A loop tryptophan stood at one edge of the binding site, beside a sheet of aromatic and methionine side chains bordered by acidic residues. This surface belonged to the target, a catechol 2,3-dioxygenase-like lactoylglutathione lyase family enzyme from Actinomycetes.

The target sequence was: MKLMFLYQPVTDLEATVAFYRDELGLDESWREGKTTAAFRLPGTEIELMLDTPPDDGPEWRAGGFFAVDSVEAFVAEHPNITWVGEIIDVPGGKSATFQDPAGNTVHLMDQSAPEPTD

The starting minibinder, of 81 residues, was: MSKSFRDTKGRVHRFRIEDGVIYLYLNGRLVARVPVDPDNAYESFNEARQAFVEAVDGDGTRLDRIALQAHVVTLRDAIRQ

Folding the sequences together gives this model.
């Protein structure tokens, strides 16, 4: 498992951006529209992604997104841990979410989808 | 090196690194060309990512944004090898 980024769902993106920028003094890395912003974290190349979840998408809780070689293989190798929902298709691959024994969420992604031939 | 994926709106994203330059394509159209600063590759990939997000007009789903981030991280890690 390799950490790609930290995910935090937000309800008021601009208020949360102002908190990280003005109170904590962090640098905003990138932004998409009114729904998503990312912050650089000092001492690492890992970013914090703040995202307003859409009503019609998955409801990911806060947690890290970790790359694995295959989400399907990882799920098959760990049948006895607490999986949250089903394996879902995402652009470029698959995603799954599990809970540790303390109830914290952990997100997995892979890049297992065939590359487009067009 | 190159990576590509199809997003939820059927658009094809392609990331290519050649001769120290990142090339980003949307549906075969070049939308960003960013030289990699070997001493600050992270900032070069962030510039490319931001240009690509703007090219798709921010109309992607949340899954598209997260998949895009995962591919950018993968390319960044590959160049550091």
């Amino acid at each position: 498992m390799k950490l790609m980024f930290l995910y935090q769902p937000v309800t008021d993106l601009e208020a949360t951006v102002a908190f990280y920028r003005d109170e904590l003094g962090l640098d905003e890395s990138w932004r998409e529209g009114k729904t998503t912003a990312a912050f650089r974290l000092p001492g690492t190349e890992i970013e914090l992604m703040l995202d307003t979840p859409p009503d019609d998408g998955p409801e990911w809780r806060a947690g890290g997104f970790f790359a694995v070689d295959s989400v399907e293989a990882f799920v098959a190798e760990h049948p006895n841990i607490t999986w949250v929902g089903e394996i879902i298709d995402v652009p470029g691959g698959k995603s799954a979410t599990f809970q540790d024994p303390a109830g914290n969420t952990v997100h997995l992604m892979d890049q297992s989808a065939p590359e487009p031939t067009d | 090196m190159s990576k590509s994926f199809r997003d939820t709106k059927g658009r094809v994203h392609r990331f290519r690194i050649e001769d120290g330059v990142i090339y980003l394509y949307l549906n075969g159209r070049l939308v960003a060309r960013v030289p990699v600063d070997p001493d600050n590759a992270y900032e070069s990939f962030n510039e490319a990512r931001q240009a690509f997000v703007e090219a798709v007009d921010g109309d992607g789903t949340r899954l598209d944004r997260i998949a895009l981030q995962a591919h950018v991280v993968t390319l960044r890690d590959a160049i550091r090898q």

All structures and outcomes described here were computed, with no binding measurements to support them.

The binder laid its second helix across target M4, F5, Y7, M49, W60 and F65. Its first helix met the region around target W30 and E47, and its first two strands reached the target's C-terminal tail. Each design was made by mutating the current lead, initially the starting binder, and was compared with it.

Design 1 carried R6I/G60R. Binder R6 had rested against target P116, while G60 only grazed target E32. Predicted affinity was essentially unchanged, and the mutations were not kept. I6 retained the proline contact and R60 formed a salt bridge with E32, suggesting that an extra ion pair need not bring a net gain.

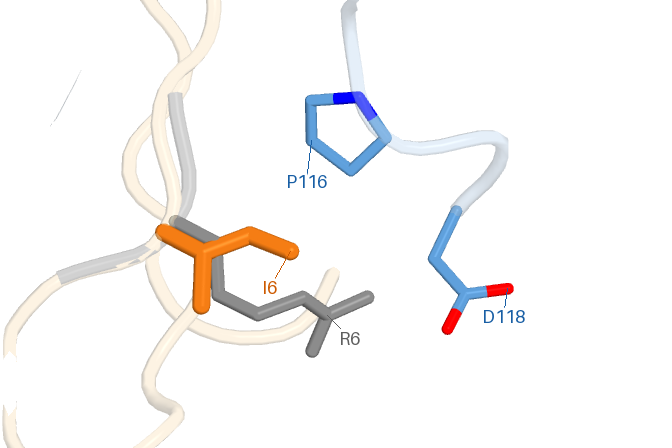
R6I near target P116 and D118, with the old side chain gray, the new one orange and target residues blue. These views use one predicted model apiece and draw its polar contacts as dashes; the text counts only contacts that most of the models share.

Design 2 combined N46Y/R62K/A67K. Binder N46 had hydrogen-bonded to target S29 and E47, and A67 lay against target P91. R62 had paired with target D51, packed against P54 and W60, and hydrogen-bonded to Y7 and the P58 backbone. Predicted affinity fell sharply, and no reliable complex was obtained. Lost hydrogen bonds and crowding at positions 46 and 67 were plausible but inseparable causes.

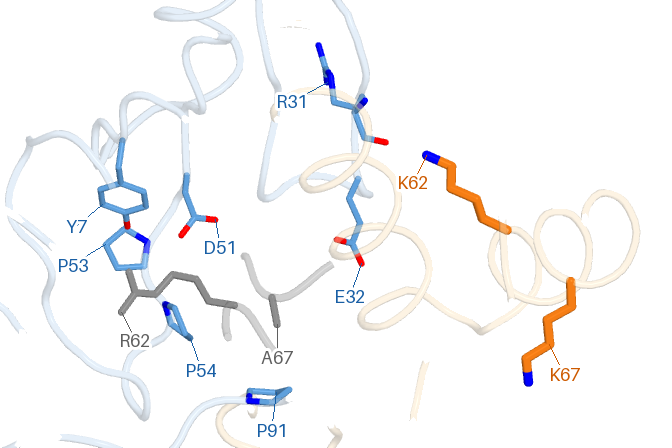
R62K and A67K overlaid on the earlier pose, near target Y7, D51, P54 and P91.

In design 3, D64L/R65I replaced an aspartate that skirted target P91 and an arginine that paired with target E32 and D51 and hydrogen-bonded to T36. A large fall in predicted affinity followed, with the binder's placement uncertain. Isoleucine probably left this acidic patch without a partner, although D64L may have contributed.

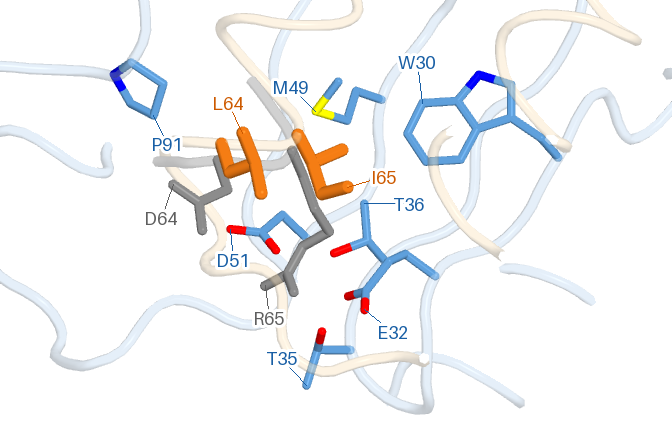
R65I and D64L with target E32, T36, D51 and P91.

Design 4 introduced S2N/V73R, where the serine had brushed target E115 and the valine lay against target M4. Predicted affinity held level, leaving the current lead in place. N2 made no lasting contact. R73 kept the M4 packing and hydrogen-bonded to the target backbone at L3 and M4, but repulsion from target K2 may have cancelled the benefit.

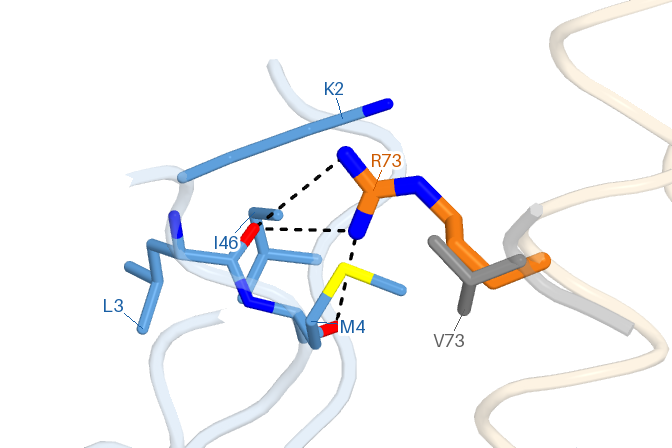
V73R beside target K2, L3, M4 and I46.

Design 5 made the conservative mutations K3R/V31I. Binder K3 had scarcely reached target Q111 and E115, and V31, on the fourth strand, had no stable target contact. Predicted affinity rose, and this became the current lead. R3 hydrogen-bonded to Q111, while I31 remained off the interface. Either the new bond or altered packing within the binder could have been responsible.

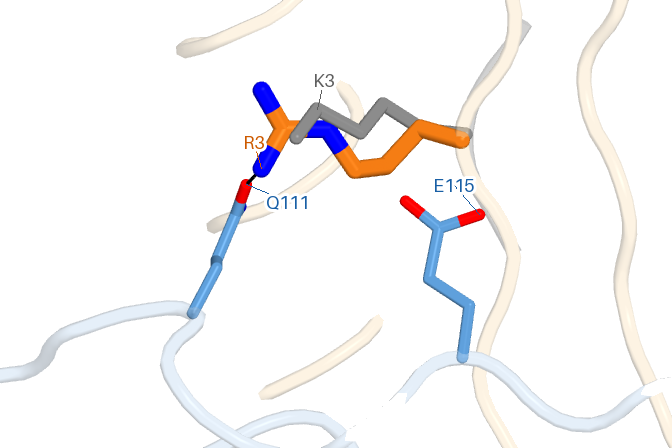
K3R with target Q111 and E115.

In design 6, R3F/H71A/T74P changed residues that all contacted target Q111, R3 and T74 through hydrogen bonds. Predicted affinity fell steeply. F3 only grazed Q111, A71 and P74 lost contact, and packing on target P116 disappeared. Besides these losses, proline may have distorted the second helix, since it cannot donate a backbone hydrogen bond.

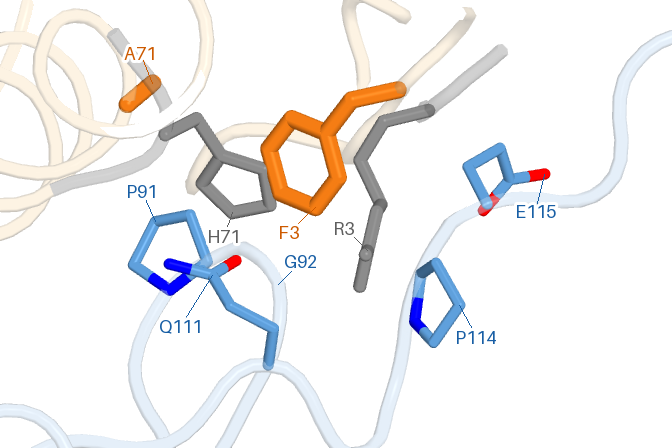
R3F and H71A near target P91, Q111 and E115.

Design 7 carried R14H/V73Y. Binder R14 had lightly touched target P116, T117 and D118, and V73 sat against target M4. Predicted affinity fell. H14 lost the tail, whereas Y73 packed against both M4 and target I46. The added packing brought no net benefit, and the contacts did not clearly explain the decline.

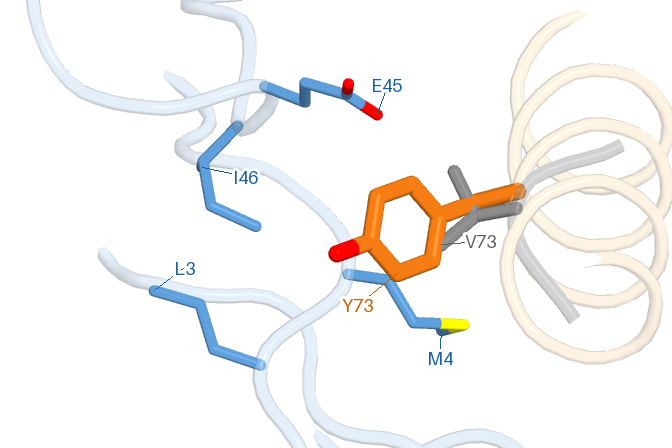
V73Y among target L3, M4, E45 and I46.

Design 8 combined R3F/R62Q. In the current lead, R3 hydrogen-bonded to target Q111, while R62 lay against target D51, P54 and W60 and bonded to the P58 backbone. The fall in predicted affinity was large. F3 packed against Q111, and Q62 against target P53, P54 and W60, but neither hydrogen bond survived. Packing alone apparently could not replace the arginines' polar contacts and charge.

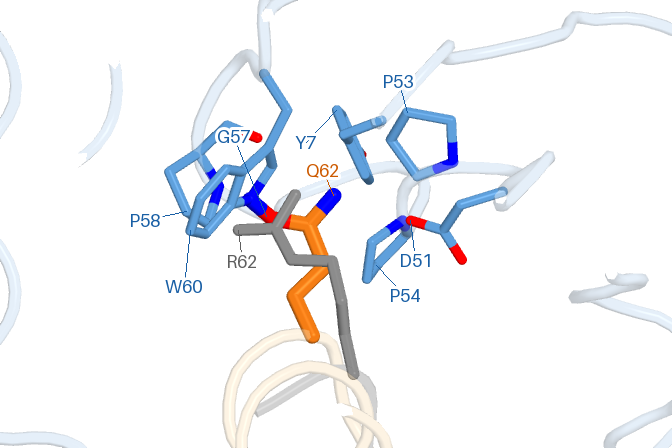
R62Q with target D51, P53, P54, P58 and W60.

Design 9 altered the first helix with Y42F/R49W. Y42 had packed against target R40, E45 and E47, hydrogen-bonding to the last, and R49 had lain on target W30 while pairing with E32. Predicted affinity dropped sharply, and the complex could not be modelled with confidence. Both mutations removed partners for target carboxylates, and the bulky tryptophan may also have fitted poorly.

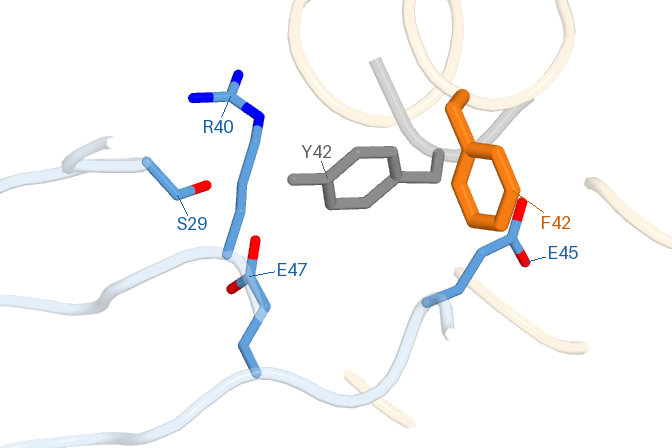
Y42F overlaid on the earlier pose, near target R40, E45 and E47.

In design 10, R3Y/Q69L replaced the arginine bonded to target Q111 and a glutamine nestled against target F5, W30 and M49. The result was a fall in predicted affinity. Y3 packed against target Q111 and P114 and bonded to the G92 backbone, but L69 lost M49, and binder T74 lost its bond to Q111. Leucine's branched shape may have suited the site less well, although its effect was not isolated.

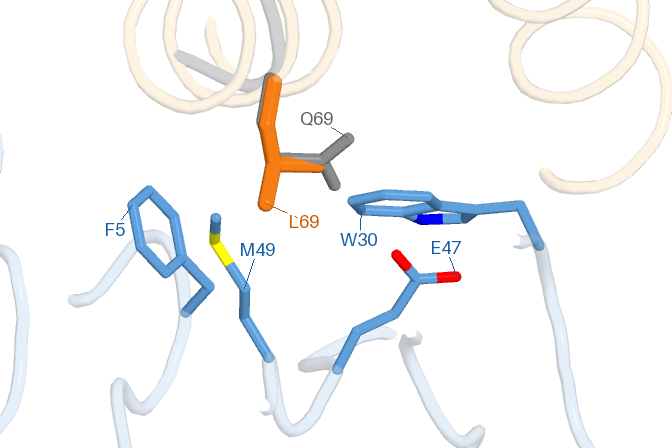
Q69L against target F5, W30, E47 and M49.

Design 11 introduced I66Q/R80K. Binder I66 had occupied a pocket formed by target F5, Y7, M49, W60, F65 and M109, and R80 had paired with target E45. Predicted affinity fell a long way, with no dependable binding arrangement. Because lysine preserved the charge at position 80, placing a polar amide in the hydrophobic pocket was the likelier cause.

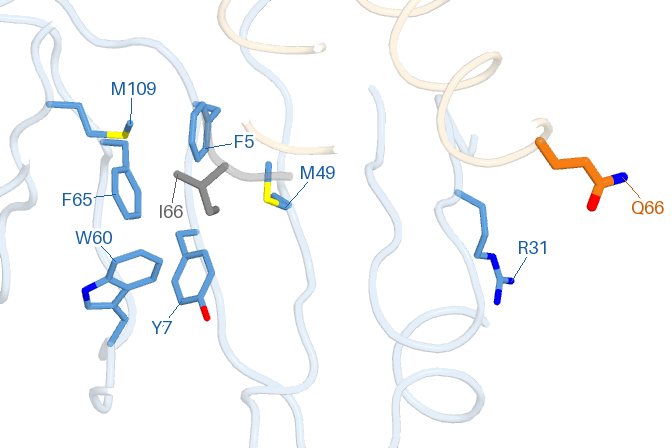
I66Q overlaid on the earlier pose, among target F5, Y7, M49, W60, F65 and M109.

Design 12 carried R3K/R62P/H71A. Binder R3 and H71 had contacted target Q111, while R62 spanned target D51, P54, P58 and W60. Predicted affinity declined. K3 kept the Q111 bond and paired with target E115, but P62 retained only P54, and A71 had no steady contact. The shortened side chains probably accounted for the loss, though the contacts did not explain why it was milder than in design 8.

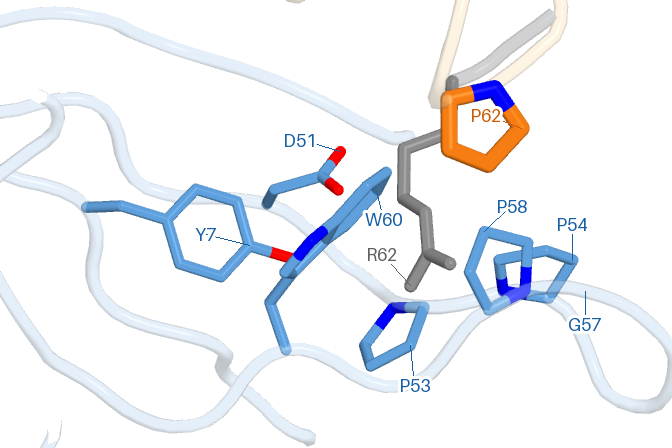
R62P with target D51, P54, P58 and W60.

Design 13 combined V12T/Y25E/Y42E. Binder V12 had touched target P116, Y25 had no persistent partner, and Y42 lay against target R40, E45 and E47. Predicted affinity fell heavily. T12 gained a hydrogen bond to target D118, but E42 placed a negative charge beside E45 and E47, and binder E43 lost its salt bridge to R40. Repulsion was a likely explanation, although Y25E could also have affected the fold.

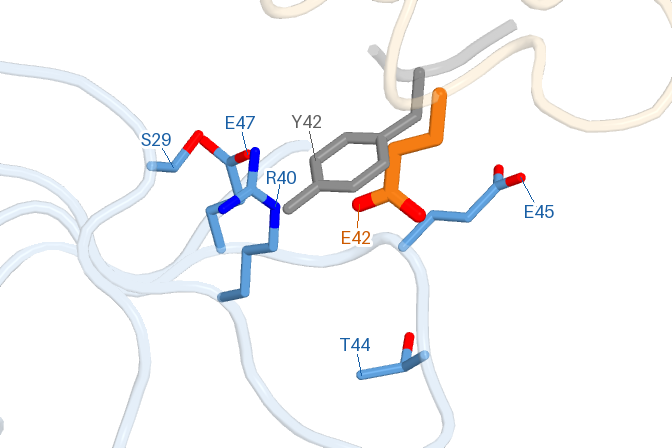
Y42E near target R40, E45 and E47.

In design 14, D39E/I79Y changed a loop residue and one near the end of the second helix, neither in steady contact with the target. Predicted affinity rose, making this the current lead. The new side chains also stayed off the interface, though binder R76 gained packing against target E45. Any effect was presumably indirect, and the contacts left it largely unexplained.

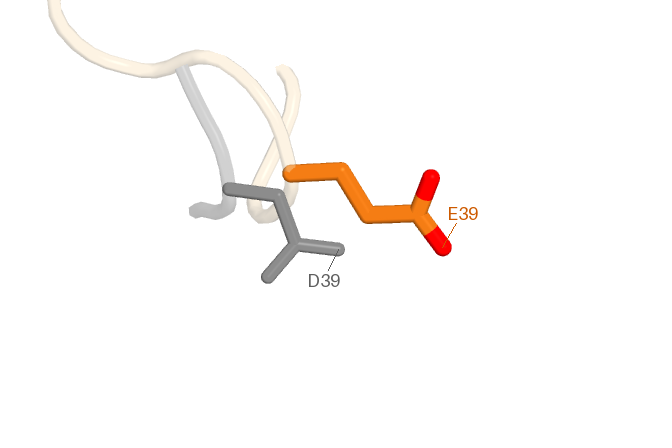
D39E, with no target residue close enough to be drawn.

Design 15 introduced R6F/I66E, replacing the arginine on target P116 and the isoleucine in the pocket beside target W60. There was a steep fall in predicted affinity, and no trustworthy pose emerged. Burying a carboxylate among nonpolar side chains is costly, so I66E was the stronger suspect, particularly as position 6 had tolerated a hydrophobic residue in design 1.

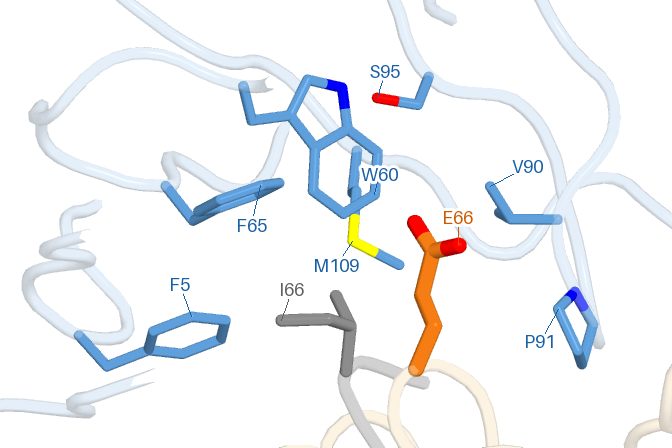
I66E overlaid on the earlier pose, near target F5, W60, F65 and M109.

Design 16 carried R3Q/R49Y. In the current lead, R3 bonded to target Q111 and paired with E115, while R49 lay on target W30 and paired with E32. Predicted affinity fell sharply. Q3 still bonded to Q111 and Y49 still touched W30, but both salt bridges were gone, as was the contact of binder Q69 with W30. Together with design 9, this suggested that an aromatic ring was a poor substitute for R49.

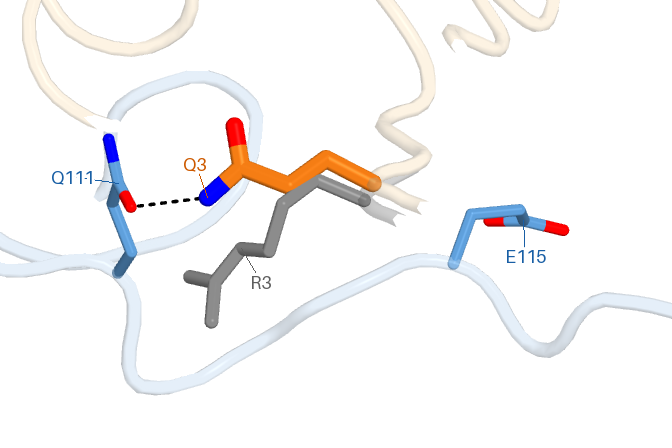
R3Q with target Q111 and E115.

Design 17 combined V53Q/I66W/R80K. Binder V53 had rested against target E32, I66 filled the hydrophobic pocket, and R80 paired with target E45. Predicted affinity fell far below that of the current lead, and the binder could not be placed reliably. Tryptophan was probably too large for the pocket, although the other mutations could not be excluded.

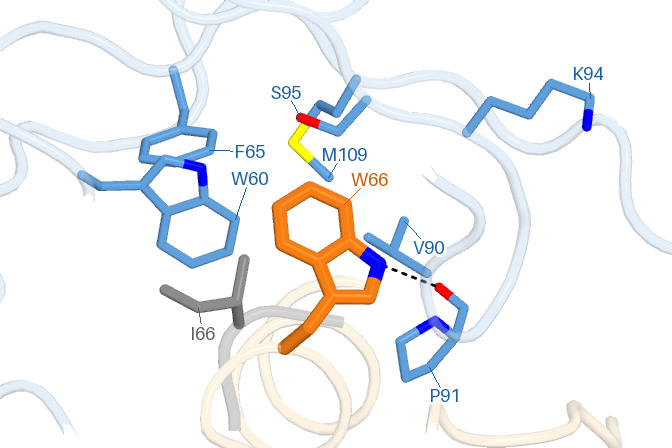
I66W near target W60, F65, P91 and M109.

In design 18, the mutations were R3K/R16E/Y42T. Binder R3 had engaged target Q111 and E115, R16 had no stable contact, and Y42 bonded to target S29 and E47 while packing against R40, E45 and E47. A rise in predicted affinity made this the current lead. K3 kept Q111 but not the E115 salt bridge, E16 stayed off the interface, and T42 hydrogen-bonded to E45. Binder N46 gained a bond to E47 and, with binder Q50, packed against target W30. The first helix may have settled more closely, but no single mutation could be credited.

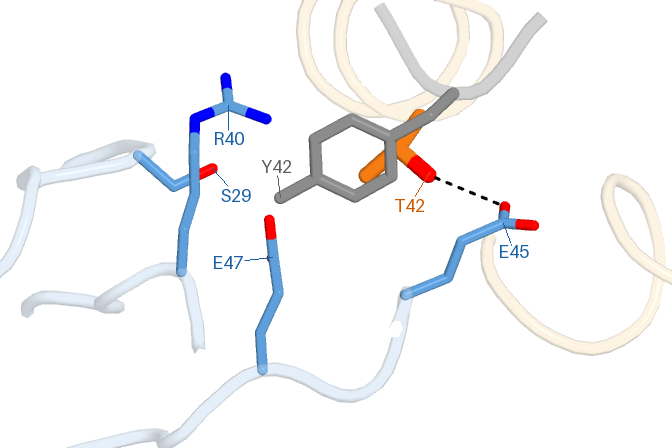
Y42T with target S29, R40, E45 and E47.

Design 19 introduced T42Y/V56T, replacing the threonine bonded to target E45 and a valine without a steady target partner. Predicted affinity stayed about the same, and the current lead was retained. Y42 regained its packing and its bond to target E47, while binder N46 lost target W30. Position 42 thus seemed to accept either residue, cautioning against attributing the preceding rise to Y42T alone.

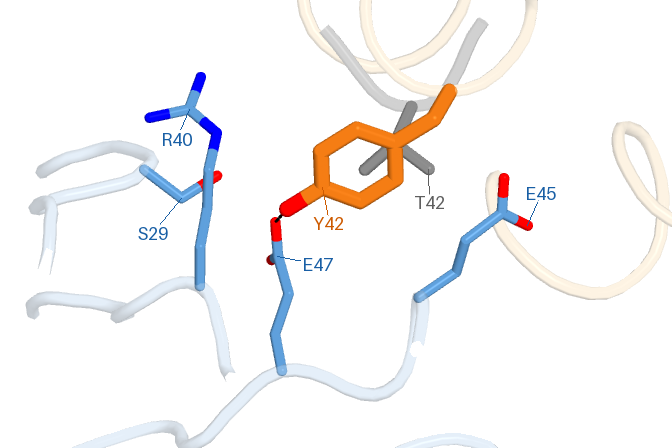
T42Y with target S29, R40, E45 and E47.

Design 18 was the best overall, with a confidently modelled interface and a predicted affinity far above that of the starting binder. It carried R16E/V31I/D39E/Y42T/I79Y, position 3 having returned to lysine. Of the changed residues, only T42 steadily touched the target.

Its sequence was: MSKSFRDTKGRVHRFEIEDGVIYLYLNGRLIARVPVDPENATESFNEARQAFVEAVDGDGTRLDRIALQAHVVTLRDAYRQ

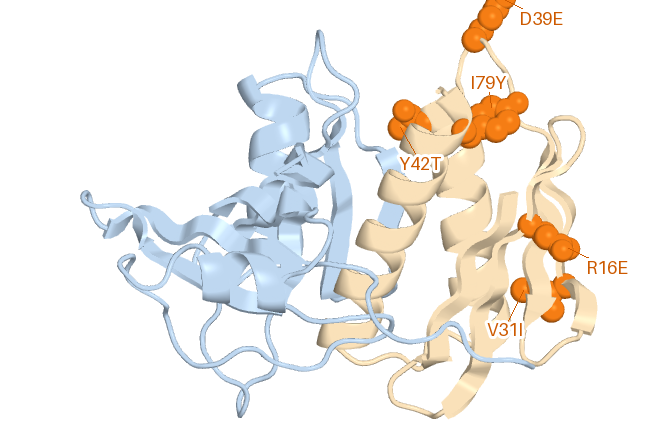
The final complex, with the target pale blue, the binder pale orange and side chains differing from the start as orange spheres.

The predictions favored a binder built around a medium-sized hydrophobic residue, I66, in the pocket beside target W60, with Q69, A70 and V73 covering the adjacent sheet. Around this core they favored arginines: R49 at target W30 and E32, R62 along the target loop from P54 to W60, and R65 at target T36 and D51. Arginine can both pack against a surface and offer charge and hydrogen bonds, which probably suited this aromatic and acidic rim. The best designs also kept lysine or arginine at position 3, H71 and T74 against target Q111, and N46 with threonine or tyrosine at position 42 near target E45 and E47.

Because every design changed several residues, these preferences remained inferences. The predictions argued against polar, charged or oversized residues at position 66, replacing the rim arginines, an acid at position 42, and proline in the second helix.